An arginine in a loop just beyond the end of a β-strand marks the binding site on the target, nucleoside-triphosphatase AYL30_004090 from the TACK group of archaea. The sequence used may represent a single domain, and the binder is an 80-residue miniprotein. All structures and binding effects described here are computed, and none is measured.

Target: MPGSGKTTVMLRVAERVKAEGFKVGGMVTREVRRGGVRVGFEVSDLATGEAGVLARVGEGSGPRVGKYRVNLSDLESVGVEAVNRALREADVVFIDEVGPMELYSRRFRQVVLEASRSGKPLVATVHYRVKDQLIERLKAEEGSLLLEVRPESREKACESLASEVLKALKGLR

Starting binder: EEEEEDDDDDDDEEEKLLRMSKERRAYLELAKRKGFDVSDLGVFIVKLPPLNGESSAALRRRAFRFFRRFIKEEIEEVEQ

Folding the sequences together gives this model.
Amino acid sequence: MPGSGKTTVMLRVAERVKAEGFKVGGMVTREVRRGGVRVGFEVSDLATGEAGVLARVGEGSGPRVGKYRVNLSDLESVGVEAVNRALREADVVFIDEVGPMELYSRRFRQVVLEASRSGKPLVATVHYRVKDQLIERLKAEEGSLLLEVRPESREKACESLASEVLKALKGLR
Amino acid sequence: EEEEEDDDDDDDEEEKLLRMSKERRAYLELAKRKGFDVSDLGVFIVKLPPLNGESSAALRRRAFRFFRRFIKEEIEEVEQ
């Protein structure tokens, strides 16, 4: 599930990296609520702010995850393109989230692998229920880590991740 | 300057990966015993690139040290 604490940690890391003069980019997702009820999810480009529909409740032609229909067109034209833009223009790539909705897109799977192999630092959030070969491939790559962060540890995790990402970026200069 | 050992890199790397998996699993079980809902965990994959001149082995050691530091601090906080 996108949202909440993981996204907050990732965005804070992105802010700290940007404050040190590095370019950040990638895709971000968030919940969309109407009257307190979650009705869907938005995908956006971290660098440009361009946004689209990741999924929404109701009928539609896209893949189904729970009560939601995934909008593959927007996922690819906004989300995948945001990662592609980051690969061209950013110093560090952020992906929120590798989850059940996003994994329906072959193009999304491909761009995640490209990001992991780009030579740039990658910070990706992962849905806690996902069991997928893509995740296993990412975990097996050199320099790859899987971290699990409790809500109580979010601030410390942000500081630790930001420090390590900045160390890598400064070591590449 | 750290000396590189290439002969057993695959065995050493496999052992490090196995240790990380075991430490992660132990942390998760400890957190569950303390009442933490695992659905509230923020799961991240972080990919660190090699530094200039850094060998594959050195990158793996740096990533492993970061992981161990992180997991050790988390375990200590949960055990309180």
């Amino acid at each position: 599930m996108p949202g909440s604490g993981k996204t907050t940690v990732m965005l804070r890391v992105a802010e700290r990296v940007k404050a040190e003069g590095f370019k950040v980019g990638g895709m971000v997702t968030r919940e969309v609520r109407r009257g307190g009820v979650r009705v869907g999810f938005e995908v956006s480009d971290l660098a440009t702010g361009e946004a689209g529909v990741l999924a929404r409740v109701g009928e539609g032609s896209g893949p189904r995850v729970g009560k939601y229909r995934v909008n593959l067109s927007d996922l690819e034209s906004v989300g995948v393109e945001a990662v592609n833009r980051a690969l061209r223009e950013a110093d560090v790539v952020f992906i929120d989230e590798v989850g059940p909705m996003e994994l329906y897109s072959r193009r999304f799977r491909q761009v995640v692998l490209e990001a992991s192999r780009s030579g740039k630092p990658l910070v990706a959030t992962v849905h806690y229920r996902v069991k997928d070969q893509l995740i296993e491939r990412l975990k097996a790559e050199e320099g790859s880590l899987l971290l699990e962060v409790r809500p109580e540890s979010r601030e410390k995790a942000c500081e630790s991740l930001a420090s390590e990402v900045l160390k890598a970026l400064k070591g590449l200069r | 300057e750290e000396e590189e050992e290439d002969d057993d890199d695959d065995d050493d790397e496999e052992e490090k990966l196995l240790r990380m998996s075991k430490e992660r699993r132990a942390y998760l079980e400890l957190a569950k015993r303390k009442g933490f809902d695992v659905s509230d965990l923020g799961v991240f994959i972080v990919k660190l690139p090699p530094l200039n001149g850094e060998s594959s082995a050195a990158l793996r050691r740096r990533a492993f040290r970061f992981f161990r530091r992180f997991i050790k601090e988390e375990i200590e906080e949960v055990e309180q």

That arginine, target R150, meets binder Y27, F36, L41, E74, E77 and V78 in the starting model. Binder residues 42–47 form a strand that hydrogen-bonds to the target's backbone on both sides, along A124–V126 and L145–V149. The binder's second helix approaches target E148, while its third runs past target E142, L145 and E164. Each variant is made from, and compared with, the best design so far, called the working design.

## Variant 1

A63L is inferior to the starting design by the score, and is dropped. In the binder's third helix, alanine and leucine both rest against target G143 and L145. The extra bulk finds no new partner, and several contacts shift along the binder's strand, suggesting a space better suited to a small residue.

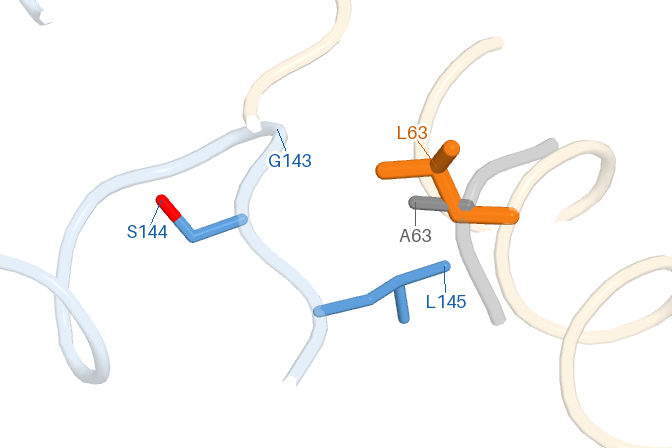
A63L near target G143, S144 and L145, with the old side chain gray, the new one orange and target residues blue. Here and below, any dashes link polar atoms that lie close in one sampled model; some don't hold up in repeat predictions, and the text doesn't count them.

## Variant 2

V43I/E74D is a far poorer predicted binder, with no reliable placement on the target, and is discarded. Binder V43, in the strand, lies against target V126, Y128 and L146, while E74, in the third helix, forms a salt bridge with R150 and a hydrogen bond with S153. Isoleucine might crowd the strand, or the shorter aspartate might fit poorly; the pair cannot separate these possibilities.

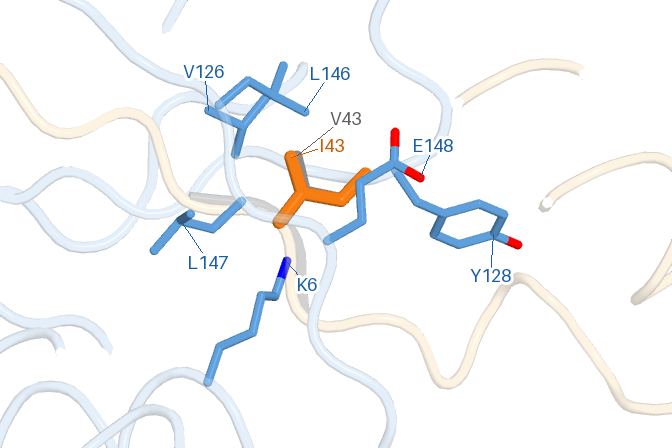
V43I with target V126, Y128, L146 and E148.

## Variant 3

V46L/L51M is expected to enhance affinity and becomes the working design. Leucine in the binder's strand retains valine's backbone hydrogen bond to target L145 and its contact with L161. In the following loop, methionine still touches target G171 but exchanges A168 for K167. Binder M20 and F67 also reach target L145. Better nonpolar packing is a plausible cause, although neither change can be credited alone.

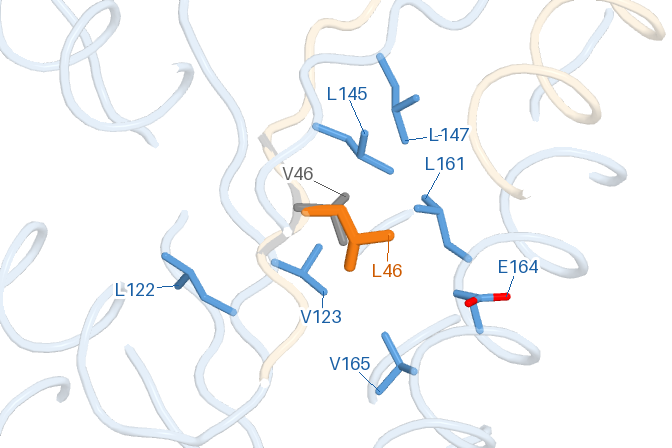
V46L among target L145, L147, L161 and V165.

## Variant 4

L46V/E74R is predicted to destabilize the complex greatly and is not kept. Valine preserves the backbone bond but no longer reaches target L161. Arginine trades the glutamate's bonds to target R150 and S153 for a salt bridge with E148, placing its positive charge beside R150. Binder R24 also loses its packing against target L146 and E148. Repulsion and looser packing may both contribute in this pose.

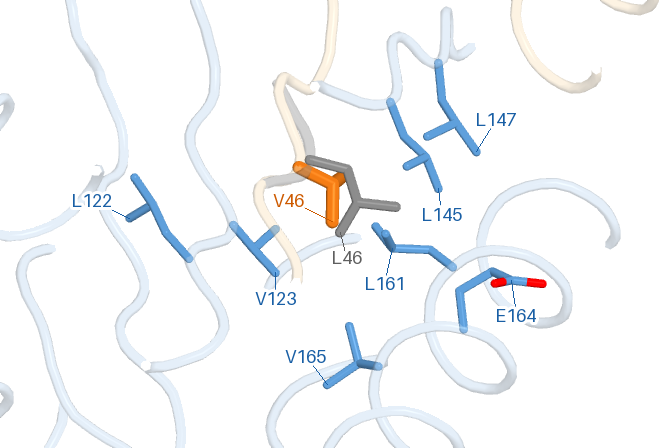
L46V with target L145, L147, L161 and V165.

## Variant 5

V43S leaves predicted affinity about the same, so the working design stands. Serine keeps the strand's backbone bond and contact with target V126, gives up Y128 and L146, and hydrogen-bonds to E148. The new polar bond may offset the lost nonpolar surface.

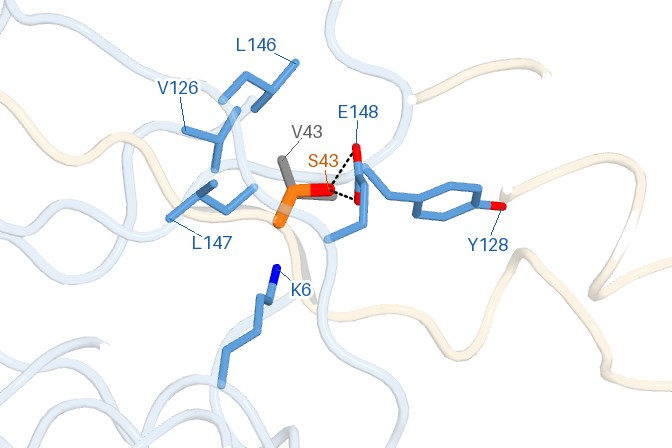
V43S beside target V126, Y128, L146 and E148.

## Variant 6

R24L/E74D is expected to be a much weaker binder and is rejected. No dependable complex emerges. Leucine cannot reproduce the salt bridge from R24, in the binder's second helix, to target E148, and aspartate shortens the side chain facing R150. E74D is shared with variant 2, which makes it suspect, but both variants carry a second change.

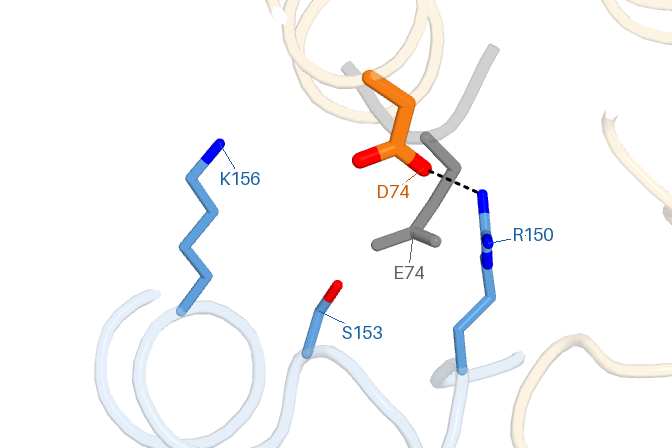
E74D near target R150, S153 and K156.

## Variant 7

A31I is superior by the score and is carried forward. The alanine, in the binder's second helix, has no lasting target contact, and isoleucine only grazes R150. However, binder R24 gains a hydrogen bond to the backbone of target L146, and Y27 gains one to R150. The larger side chain may therefore act indirectly, by settling its helix against the target.

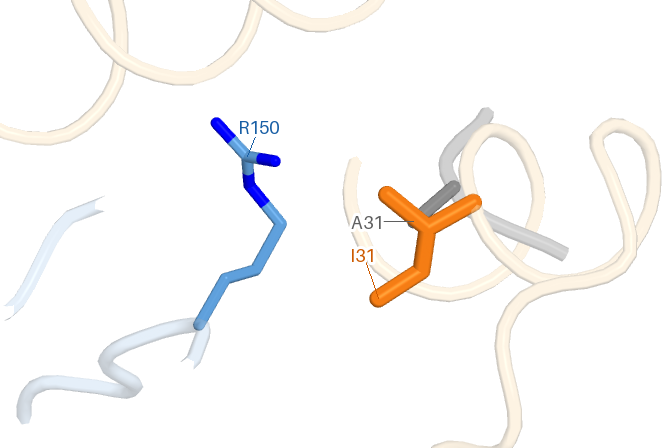
A31I and target R150.

## Variant 8

R24M/F66D is expected to reduce affinity sharply, yields no trustworthy pose, and is set aside. Methionine cannot supply R24's salt bridge to target E148 or its side-chain hydrogen bond to L146. F66, in the binder's third helix, covers target L145, L147, S160 and E164; aspartate would put a negative charge beside two leucines and a glutamate. Either change could account for the loss.

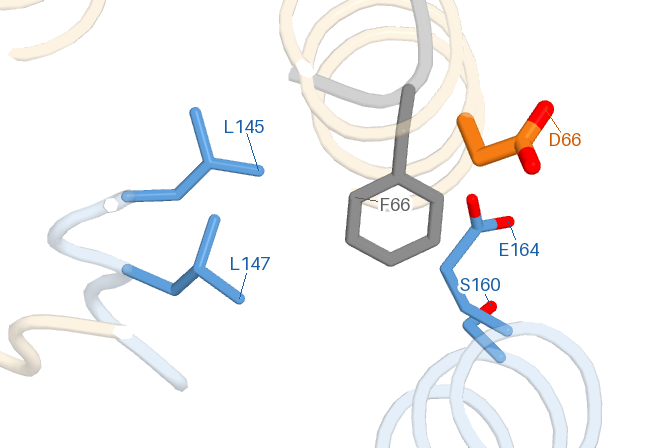
F66D laid onto the earlier design's pose, with target L145, L147, S160 and E164.

## Variant 9

R62V is a much poorer predicted binder and is not adopted. The model can no longer position the binder with confidence. This single change removes a salt bridge from the third helix to target E164, suggesting that the pairing matters even with binder R69 available to the same glutamate. Valine's low helix propensity may add to the cost.

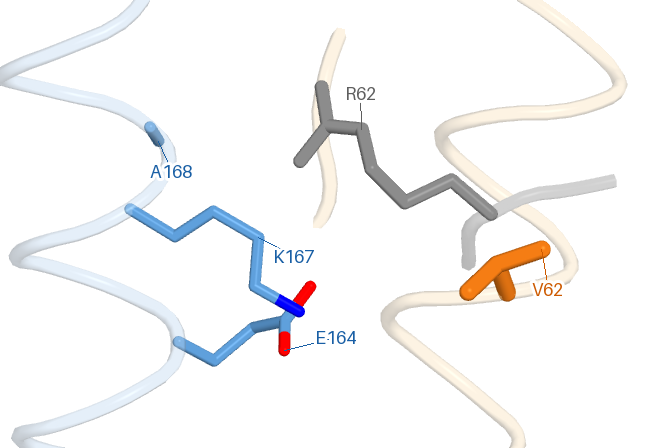
R62V laid onto the earlier design's pose, near target E164, K167 and A168.

## Variant 10

F67Y is roughly level with the working design by the score and is not retained. Tyrosine in the third helix extends the ring's contact from target L145 to L147, and binder F70 regains V149. The hydrogen bonds from binder R24 to L146 and Y27 to R150 disappear, perhaps cancelling the added packing.

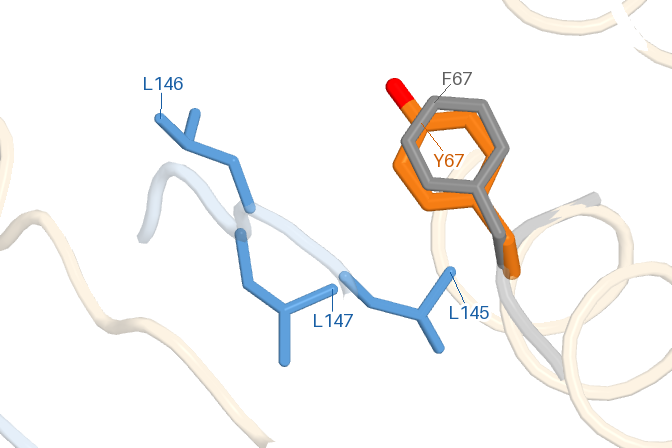
F67Y against target L145, L146 and L147.

## Variant 11

With S39A/V43S, predicted binding is essentially unchanged, and the working design stays. Alanine in the loop before the binder's strand touches target Y128 just as serine does, so the hydroxyl appears dispensable. Serine at 43 again exchanges contact with Y128 and L146 for a hydrogen bond to E148.

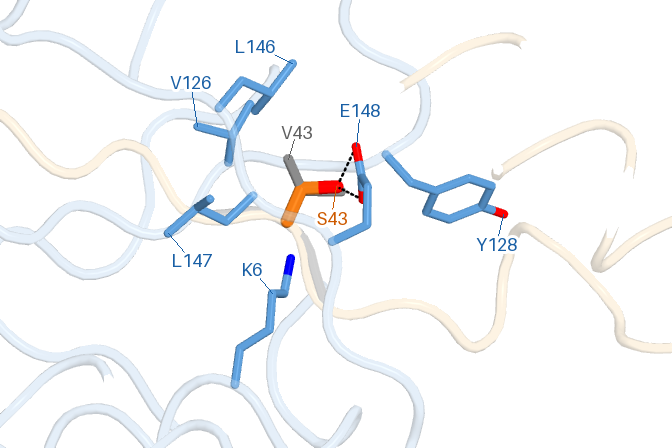
V43S with target V126, Y128, L146 and E148.

## Variant 12

F67Y/E74R is expected to be a stronger binder and becomes the working design. Tyrosine again spans target L145 and L147. Arginine gives up the glutamate's salt bridge with R150 and only brushes target E148, S153, K156, A157 and S160, without the close approach to R150 seen in variant 4. Binder E77 also loses its bridge to R150, while L46 gains target L147 and F70 gains V149 and S160.

Because F67Y alone is neutral, the improvement seems to need E74R, possibly together with the tyrosine. Closer packing along the third helix may outweigh the lost charge pairs, though the contacts do not settle this.

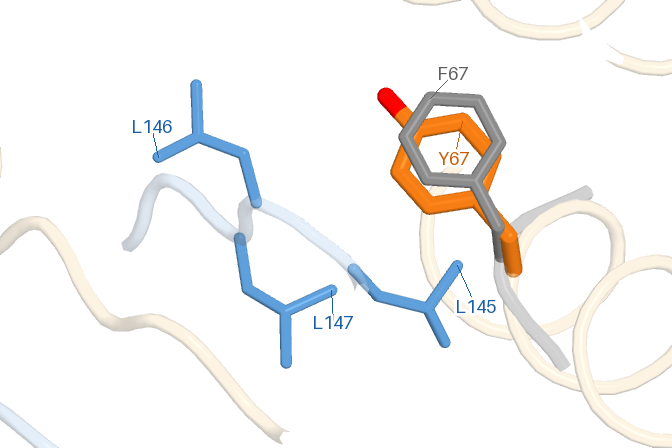
F67Y beside target L145, L146 and L147.

## Variant 13

E77D has little effect on expected affinity and is left out. Near the end of the third helix, aspartate keeps the hydrogen bond to target S153 and adds a salt bridge with K156. Binder F36 loses target P151 and V78 loses R150, which may balance that gain.

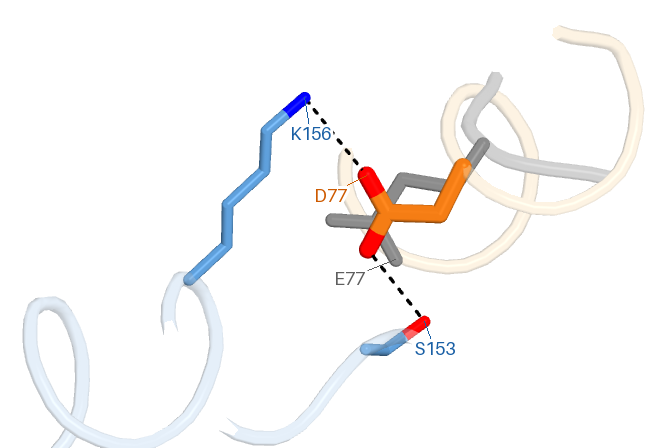
E77D with target S153 and K156.

## Variant 14

R60K is about equal by the score, so arginine remains. Lysine in the third helix still lies against target E142 but forms no salt bridge. That particular bridge seems to contribute little, perhaps because binder S56 also engages E142.

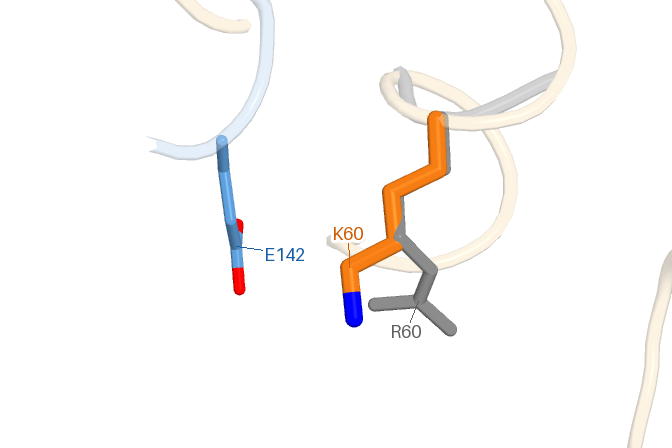
R60K and target E142.

## Variant 15

L41R is predicted to destabilize the complex severely and is discarded. Leucine, just before the binder's strand, nestles against target E148 and R150. Arginine forms a salt bridge with E148 and still touches R150, but binder F36, M51 and V78 lose contacts with target P151, K167 and R150, respectively. A long, charged side chain probably fits this position poorly despite the new bridge.

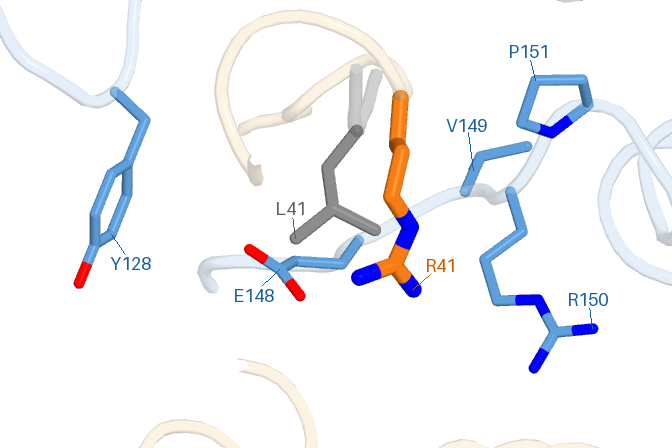
L41R among target Y128, E148, R150 and P151.

## Variant 16

F36L/L46V is a comparable predicted binder and does not replace the working design. Leucine in the binder's loop keeps target R150 but releases P151, which binder D40 picks up. Valine at 46 now retains the backbone bond and reaches both target L147 and L161, so the smaller residue appears adequate in this setting.

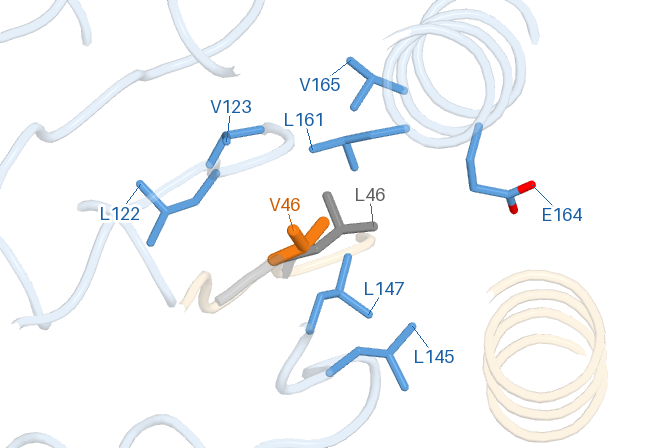
L46V near target L145, L147 and L161.

## Variant 17

S39A/L46V is expected to bind about as strongly as the working design, which is retained. Alanine preserves the contact with target Y128, and valine again matches leucine's partners. These results suggest that the large loss in variant 4 depends on its particular combination and background, since each of its changes is tolerated elsewhere.

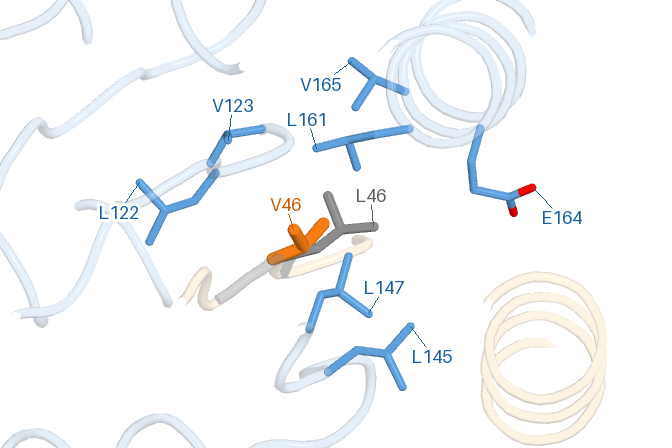
L46V with target L145, L147, L161 and V165.

## Variant 18

E73R/E77L makes no clear difference by the score and is not taken forward. The two glutamates in the binder's third helix give up hydrogen bonds to target S160 and S153, respectively. Arginine brings a like charge near target K156, while leucine leans against that lysine. The end of this helix appears permissive, although opposing effects could be cancelling.

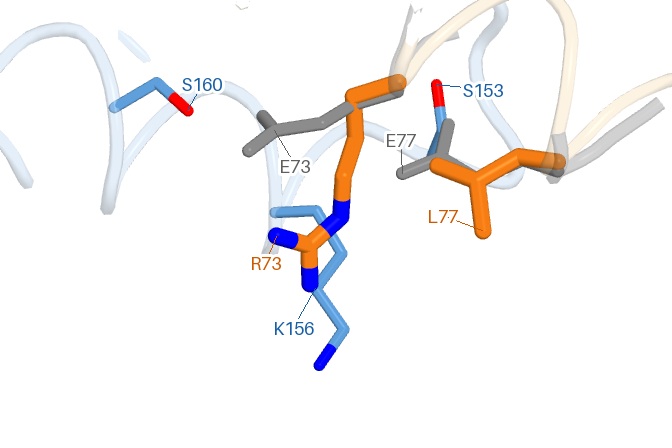
E73R/E77L near target S153, K156 and S160.

## The final design and the site's preferences

The best design is variant 12, which carries A31I/V46L/L51M/F67Y/E74R relative to the start. It is a far better predicted binder than the starting design, and its interface is modelled with confidence.

Final binder: EEEEEDDDDDDDEEEKLLRMSKERRAYLELIKRKGFDVSDLGVFILKLPPMNGESSAALRRRAFRFYRRFIKERIEEVEQ

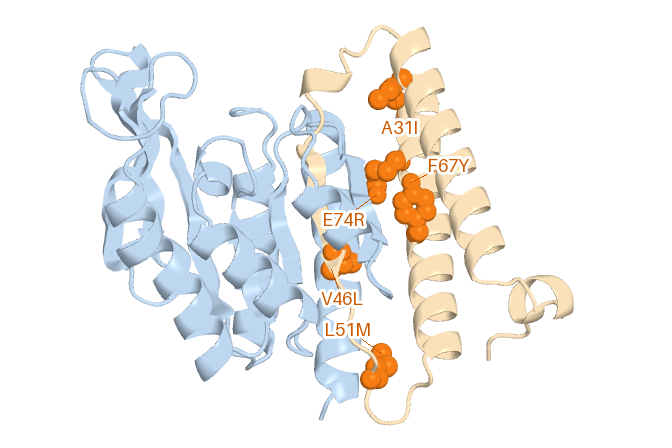
The whole final complex, with the target pale blue, the binder pale orange and side chains that differ from the start as orange spheres.

The predictions favor a binder whose strand, residues 42–47, pairs with the target's backbone on both sides, with nonpolar F44, I45 and leucine or valine at 46 filling the adjoining surfaces. Along the third helix they favor aromatic residues at 66, 67 and 70 over target L145, L147 and V149, and a small residue at 63. Near target R150 they prefer leucine at binder 41 and isoleucine over alanine at 31. Methionine at 51 and arginine at 74 are supported only in combination with other changes.

Charge pairs appear unequal in value. The predictions favor keeping binder R62 opposite target E164 and, less certainly, R24 opposite E148, whereas the bridges from binder 60, 74 and 77 seem expendable. Binder 39 accepts alanine and 43 accepts serine. The changes to avoid are arginine at 41, valine at 62 and leucine at 63. Aspartate at 66 or 74, isoleucine at 43 and uncharged residues at 24 also warrant caution, although each is seen only in paired changes.